The target was transcription factor WhiB from Streptosporangiaceae.

Target sequence: MTYRSTHSNGHPAFLSAEQVRSRLGGATSLPECVYDPELHTGPRRTIESAEQRAAREQVAREVCADCALRRRCGRYALSVRPSSGVWAGRTAAEIGETTSRVESLEVA

Starting antibody Fv (VH and VL, each numbered sequentially): VH: QVQLVQSGAEVKKPGASVKVSCKASGYNFLLYEINWVRQAPGQGLEWMGDINPLFDDTQYDKKFQGRVTMTRDTSISTAYMELSRLRSDDTAVYYCARSYSYGSDYGGMDVWGQGTTVTVSS VL: DIQMTQSPSFLSASVGDRVTITCRASQGISNYLAWYQQKPEKAPKRLIYAASSLSSGVPSRFSGSGSGTEFTLTISSLQPEDFATYYCQQDLFYPDTFGQGTKLEIK

Predicted complex (target, then binder):
């Protein structure tokens, strides 16, 4: 089953320098994902197969692995609780699982 | 009580490897990154890298990339740092230190291990 | 990499003095800065986080201020136990970086 990609409100790939500073804690330069937003958030107005999405997401993970802001982006993503895209090297599904697991560990 | 307890001092020859352990107690090990920081005699603090124990994710300073490996064993709440191809300028005290992983606020490293002295000499 | 520069590197002071240590970042780091105290042969101890928040159990004579590129640690009335080396540290950008340290000695 293919899943239609959505544009991502708040994803760092779509943030201005001012928004990166305010949402990710400051920066003098934009993160690399700004230069290829659809790599991280999926093609607009098209449907990807599961295989196409997995391949795209793997490349996005590799770009995020080298990002100097990866720590802050990861914390930001947990607060946003996104429904789609790759953030700090993790998919929205992985971020959702993480949020639930952390909440469970904090209650314990 | 929150505690990070490190393995004992090591004496090594150039070219060898060292693996330092850092055992956590008194808190949920999975909620904190473990940082590794070293300090050469009479020198300042040098960050080497960190590990997120929930994801087994690491980040290393480029100075150590290719020589350092950070791992963890969640069943015993223990982090490890291994440094290979040792040379005399790797002589230092090696610290582990935790940072909270899952908040929007910056917190730094709130609890530190006691340090592990690694001496590299011919 | 973000360079953190502390000033001064050495400071001699008397019990009761007001002491100020500064830390400059080579790029803006917002408030992602911590201050640590280290005594000889001991691990560092966090004093301040988020530039100005006092760590639990740290005396109120310690305070931090600043944002962006310039930060200050202040000790309002120096006590005998405050003679130590102090470090600032940023963790906004990988790799994390420390200042070179400020050694505070008895005058």
């Amino acid at each position: 089953m293919t899943y239609r990609s959505t544009h991502s409100n708040g994803h760092p790939a779509f943030l201005s320098a001012e928004q990166v500073r305010s949402r990710l804690g400051g920066a003098t330069s934009l993160p690399e994902c700004v230069y290829d937003p659809e790599l991280h958030t999926g093609p607009r107005r098209t449907i990807e197969s599961a295989e196409q999405r997995a391949a795209r997401e793997q490349v996005a993970r590799e770009v995020c692995a080298d990002c100097a802001l990866r720590r802050r982006c990861g914390r930001y993503a947990l607060s946003v609780r996104p429904s789609s895209g790759v953030w700090a090297g993790r998919t929205a599904a992985e971020i959702g699982e993480t949020t639930s697991r952390v909440e469970s560990l904090e209650v314990a | 009580q929150v505690q990070l307890v490190q393995s004992g001092a090591e004496v090594k020859k150039p070219g060898a490897s060292v693996k330092v352990s850092c055992k956590a107690s008194g808190y949920n090990f999975l909620l904190y990154e473990i940082n590794w920081v070293r300090q050469a005699p009479g020198q300042g603090l040098e960050w080497m890298g960190d590990i997120n124990p929930l994801f087994d994710d690491t980040q290393y300073d480029k100075k150590f990339q290719g020589r350092v490996t950070m791992t963890r064993d969640t069943s015993i709440s223990t982090a490890y740092m291994e440094l290979s191809r040792l040379r005399s300028d790797d002589t230092a005290v090696y610290y582990c230190a935790r940072s909270y992983s899952y908040g929007s606020d910056y917190g730094g490293m709130d609890v530190w291990g006691q340090g592990t002295t690694v001496t590299v000499s011919s | 990499d973000i360079q953190m520069t502390q000033s001064p590197s050495f400071l001699s002071a008397s019990v009761g003095d007001r002491v100020t240590i500064t830390c400059r970042a080579s790029q803006g780091i917002s408030n992602y800065l911590a201050w640590y105290q280290q005594k000889p042969e001991k691990a560092p101890k966090r004093l301040i986080y988020a530039a100005s928040s006092l760590s639990s159990g740290v005396p109120s004579r310690f305070s931090g201020s600043g944002s962006g590129t310039e930060f200050t640690l202040t000790i309002s009335s120096l006590q005998p136990e405050d003679f130590a080396t102090y470090y600032c540290q940023q963790d906004l950008f990988y790799p994390d970086t420390f200042g070179q340290g400020t050694k505070l000695e008895i005058k």

All structures and binding outcomes below were computed, with no experimental measurements behind them.

## Variant 1: VH S104->D

When introduced into the starting design, VH S104->D impaired predicted binding. The serine, in CDR-H3, had made no consistent contact with the target, and the aspartate variant could not be placed reliably, so the contacts did not explain the loss. The added charge may have disturbed the loop's conformation. Serine was retained.

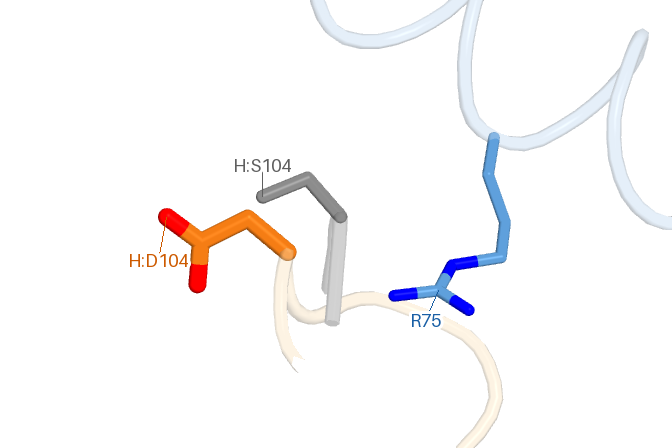
VH S104->D near target R75, with the old side chain in gray, the new one in orange and the target in blue. Dashes in these pictures mark polar contacts in a single prediction; some don't hold up in repeat predictions, and the text doesn't count them.

## Variant 2: VH L54->W

In predicted binding, the VH L54->W variant was impaired. The CDR-H2 leucine had rested against target R101, whereas the tryptophan variant had no well-defined binding mode. A site that accommodated leucine may have lacked room for the larger, rigid indole. The change was dropped.

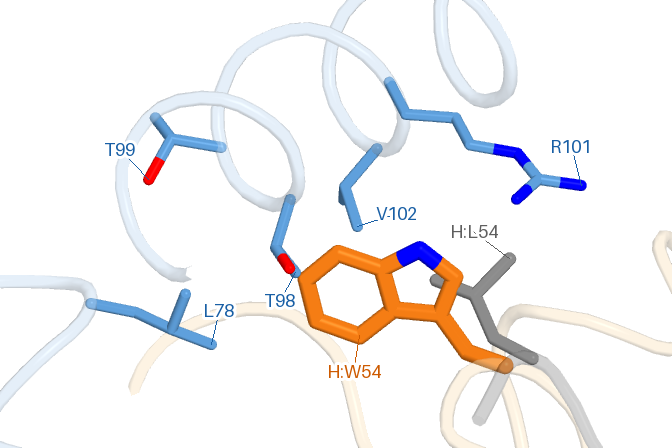
VH L54->W laid onto the earlier design's pose, with target L78, T98, T99, R101 and V102.

## Variant 3: VH Y106->A

With VH Y106->A, the antibody was predicted to bind about as strongly as before. The CDR-H3 tyrosine had lain against target R72, and alanine found no lasting partner. Elsewhere, VL F93 gained contact with target A68, while VL S30 lost contact with target G25. The ring appeared dispensable, but its removal brought no advantage and was not carried forward.

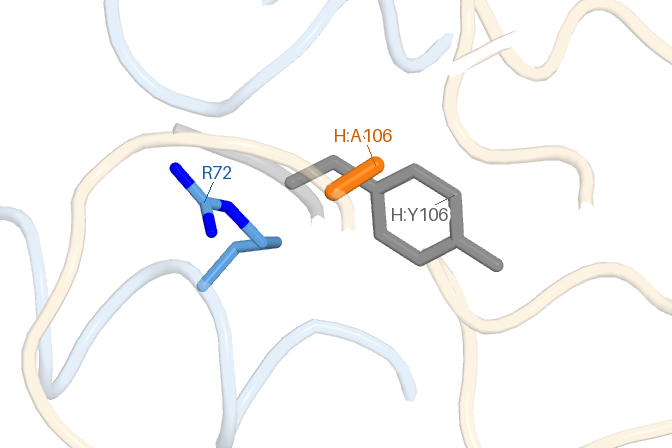
VH Y106->A beside target R72.

## Variant 4: VH Y102->L

For VH Y102->L, the prediction was weaker binding than the best design so far, still the starting sequence. This CDR-H3 tyrosine had covered L78 and V102, two hydrophobic residues in helical parts of the target. With leucine, the arrangement of the complex became uncertain. The shorter side chain may have been unable to span that patch, and tyrosine was kept.

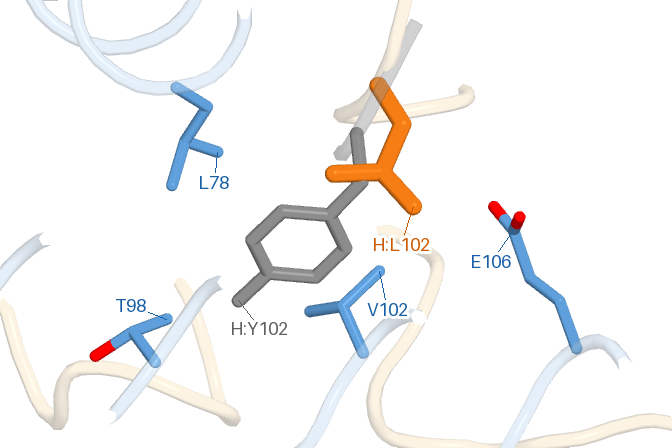
VH Y102->L with target L78, T98, V102 and E106.

## Variant 5: VH Y106->W

Introducing VH Y106->W impaired modelled binding. Tyrosine had contacted target R72, but no dependable placement emerged for the tryptophan variant. Since alanine had been tolerated here, excess bulk was a more plausible cause than loss of the tyrosine contact. The change was discarded.

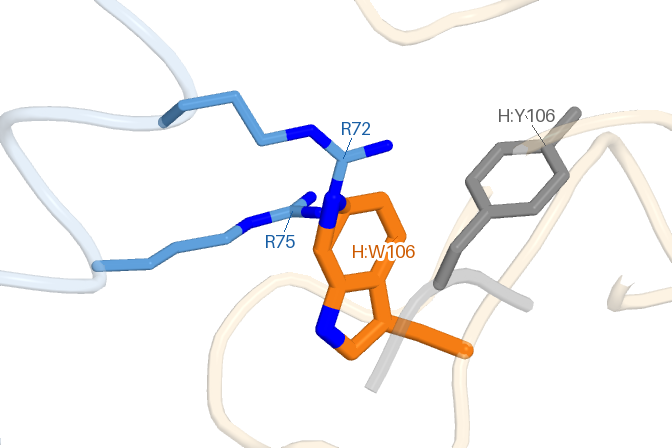
VH Y106->W with target R72 and R75.

## Variant 6: VL F93->L

Predicted binding of the VL F93->L variant was greatly improved. In CDR-L3, phenylalanine had sat against target A27 and L69, whereas leucine engaged the adjacent pair A68 and L69. The gain came despite the loss of a salt bridge from VH E33 to target R71 and of the contact between VL S30 and target G25.

A smaller, branched side chain probably fitted this aliphatic surface better than a flat ring. Reaching target A68 was unlikely to be the whole explanation, because phenylalanine had also done so in variant 3 without a net benefit. This variant became the best design so far.

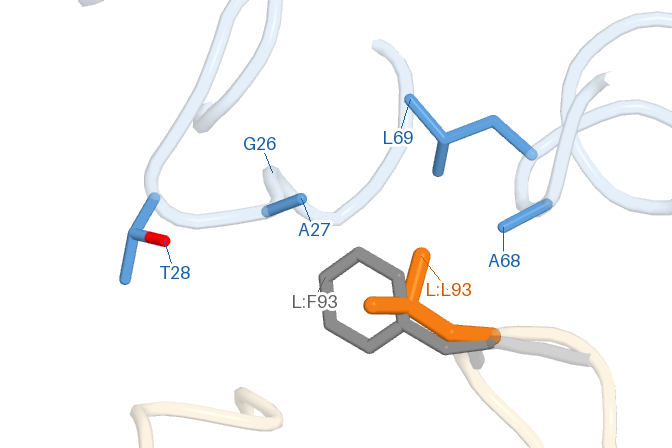
VL F93->L with target G26, A27, T28, A68 and L69.

## Variant 7: VH Q59->Y

With VH Q59->Y added, the antibody was expected to bind more strongly. The CDR-H2 glutamine had formed a hydrogen bond with target R70, while tyrosine instead leaned on target D66. A salt bridge between VH D57 and target R70 was also lost. The broad ring may have supplied enough surface contact to outweigh these polar interactions, which compete with water. The change was carried forward alongside VL F93->L.

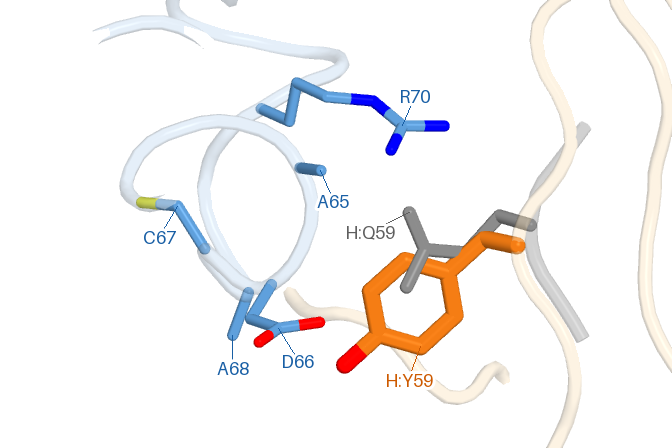
VH Q59->Y with target A65, D66, C67, A68 and R70.

## Variant 8: VL G28->I

For VL G28->I, computed binding was essentially unchanged from the best design so far. The CDR-L1 glycine had only grazed target G26, and isoleucine brushed both G26 and T28. VL L92 also gained contact with target G26. These peripheral contacts seemed too slight to matter, and glycine was retained.

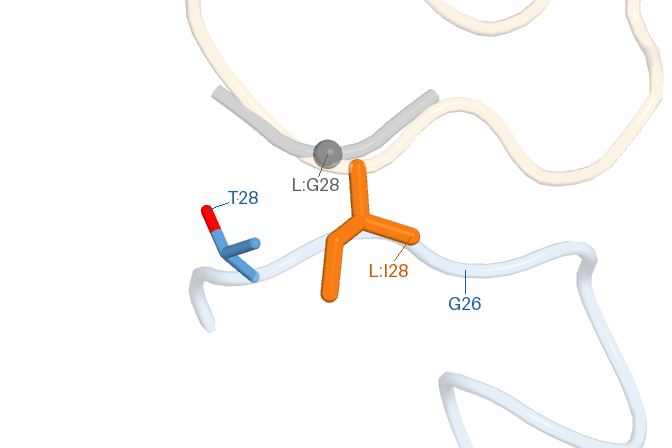
VL G28->I near target G26 and T28.

## Variant 9: VL G28->V

When introduced at the same position, VL G28->V had no appreciable effect on predicted binding. Like isoleucine, valine extended glycine's glancing contact with target G26 to T28. Neither branched side chain appeared to bury much surface against this target loop, and valine was likewise set aside.

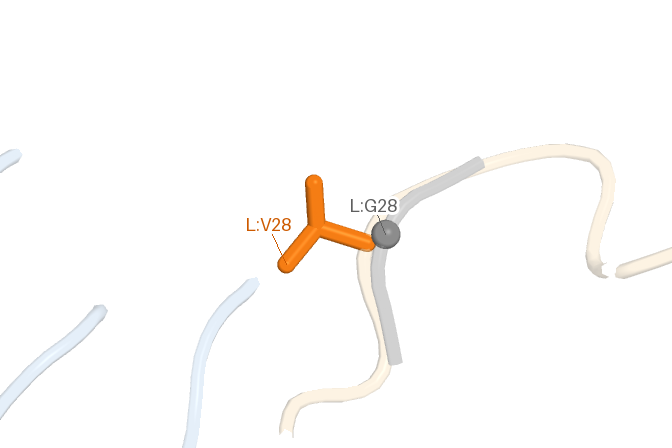
VL G28->V, with no target residue close enough to be drawn.

## Variant 10: VL Y32->F

In modelled binding, the VL Y32->F variant was about unchanged. Both rings at this CDR-L1 position lay against target G25 and R72, and VH N28 gained a contact with target L105. The preserved packing suggested that the tyrosine hydroxyl contributed little. The change was not adopted.

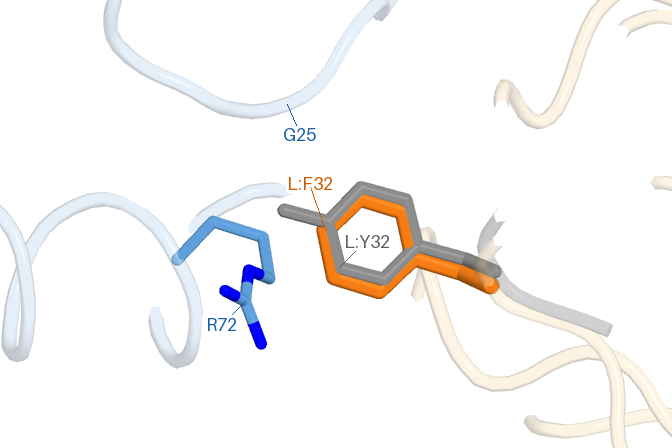
VL Y32->F with target G25 and R72.

## Variant 11: VH T58->Y

Carrying VH T58->Y, the antibody was predicted to bind about as strongly as the best design so far. This CDR-H2 position formed a backbone hydrogen bond to target R70 with either residue. Such a bond needs no particular side chain, which probably explained the tolerance. Threonine stayed.

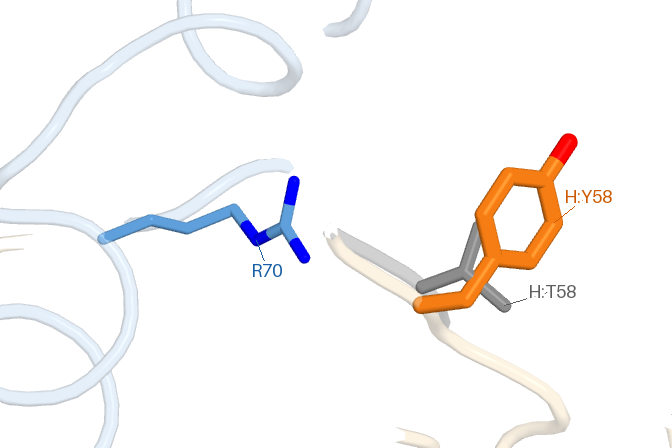
VH T58->Y beside target R70.

## Variant 12: VH F55->I

For VH F55->I, the prediction was improved binding relative to the best design so far. In CDR-H2, isoleucine preserved phenylalanine's backbone hydrogen bond to target R90 and its packing against target R90 and T98. Nearby, VH D57 regained its salt bridge with target R70.

The more compact side chain may have let the loop settle so that the aspartate could reach its partner without sacrificing packing. The change joined VL F93->L and VH Q59->Y in the best design so far.

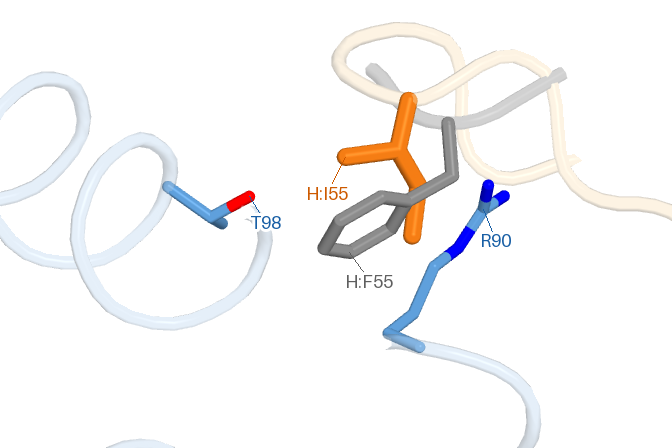
VH F55->I with target R90 and T98.

## Variant 13: VL Y94->D

Introducing VL Y94->D severely impaired predicted binding. The CDR-L3 tyrosine had shared a backbone-to-backbone hydrogen bond with target A68 and nestled against target A68, R70 and R71. Aspartate kept that bond and the packing with A68 and R71, and formed salt bridges with both arginines. VH E33 also regained its bridge to target R71 and VH Y59 contacted target R70, but VL D91 lost its backbone hydrogen bond to target R71.

The added charge pairs thus did not compensate for removing the ring. Possible reasons were the cost of stripping water from a carboxylate and the crowding of negative charge around target R71, which already paired with VH D50 and VL D96. Tyrosine was retained.

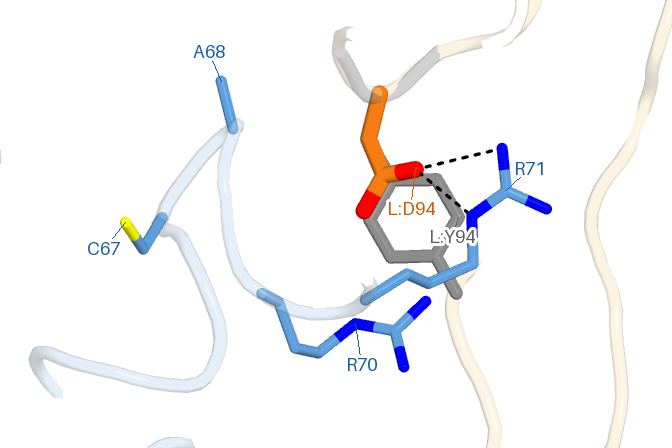
VL Y94->D with target C67, A68, R70 and R71.

## Variant 14: VH G103->K

Computed binding of the VH G103->K variant was roughly unchanged. Glycine and lysine at this CDR-H3 position each made only marginal contact with target R75. The flexible lysine could presumably keep its charge in solvent, away from the arginine. The change was not kept.

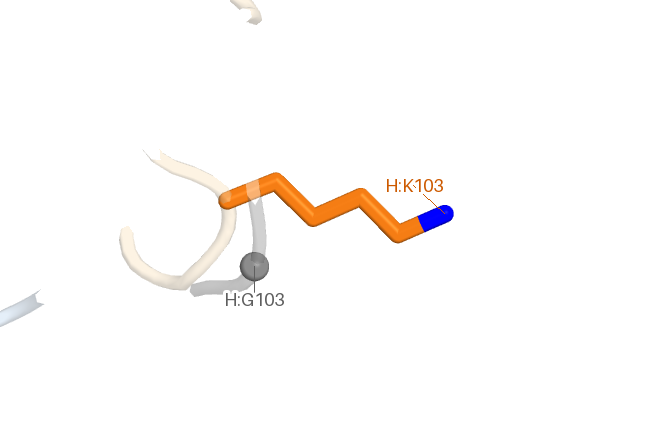
VH G103->K, with no target residue near enough to be shown.

## Variant 15: VH S101->G

With VH S101->G, the antibody was expected to bind about equally well. The CDR-H3 serine's backbone hydrogen bond to target R75 gave way to a faint contact. Target E106 lost its packing with VH L31 and its hydrogen bond with VH Y100, and VL Q27 lost its hydrogen bond to target T28. Meanwhile, VH Y102 gained contact with target T98. Either that gain offset the losses or the lost interactions contributed little. Serine was retained.

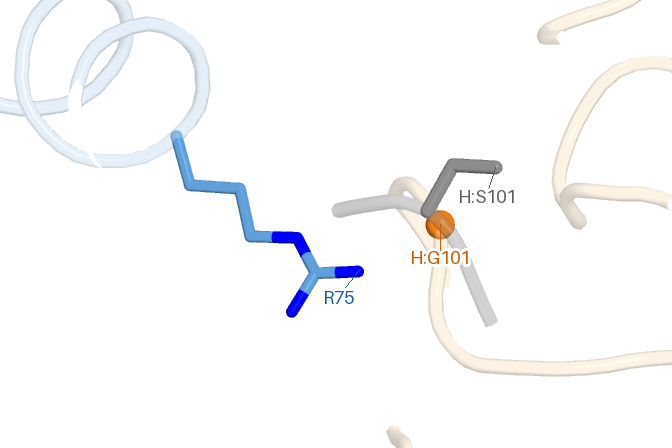
VH S101->G beside target R75.

## Final design and target preferences

The best design overall combined VL F93->L + VH Q59->Y + VH F55->I. It was predicted to bind far better than the starting design, and its interface was modelled with confidence.

Final sequence: VH: QVQLVQSGAEVKKPGASVKVSCKASGYNFLLYEINWVRQAPGQGLEWMGDINPLIDDTYYDKKFQGRVTMTRDTSISTAYMELSRLRSDDTAVYYCARSYSYGSDYGGMDVWGQGTTVTVSS VL: DIQMTQSPSFLSASVGDRVTITCRASQGISNYLAWYQQKPEKAPKRLIYAASSLSSGVPSRFSGSGSGTEFTLTISSLQPEDFATYYCQQDLLYPDTFGQGTKLEIK

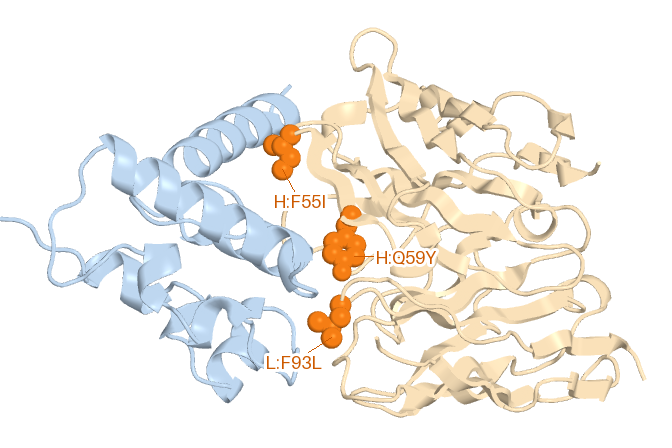
The final complex, with the target in pale blue, the antibody in pale orange and the side chains that differ from the start as orange spheres.

The predictions favored a binder that combined close hydrophobic fit with selective pairing of the target's arginines. In the final model, VH D57 paired with target R70, VH D50 and VL D96 with target R71, VL D91 with target R72, and VH E33 with target R75. These acidic positions were never varied, so their individual contributions remained unknown.

Branched aliphatic side chains were favored over phenylalanine at two sites: leucine at VL 93 against target A68 and L69, which gave the largest predicted gain, and isoleucine at VH 55 against target R90 and T98. Tyrosine was favored over aspartate at VL 94 and over leucine at VH 102. It also surpassed glutamine at VH 59, although it held no steady contact in the final model. The changes tested at VL 28 and 32 and at VH 58, 101 and 103 made little difference, as did alanine at VH 106.

The predictions argued against tryptophan at VH 54 or 106, aspartate at VH 104 and, most strongly, exchanging the ring of VL Y94 for another acid, even when that added salt bridges.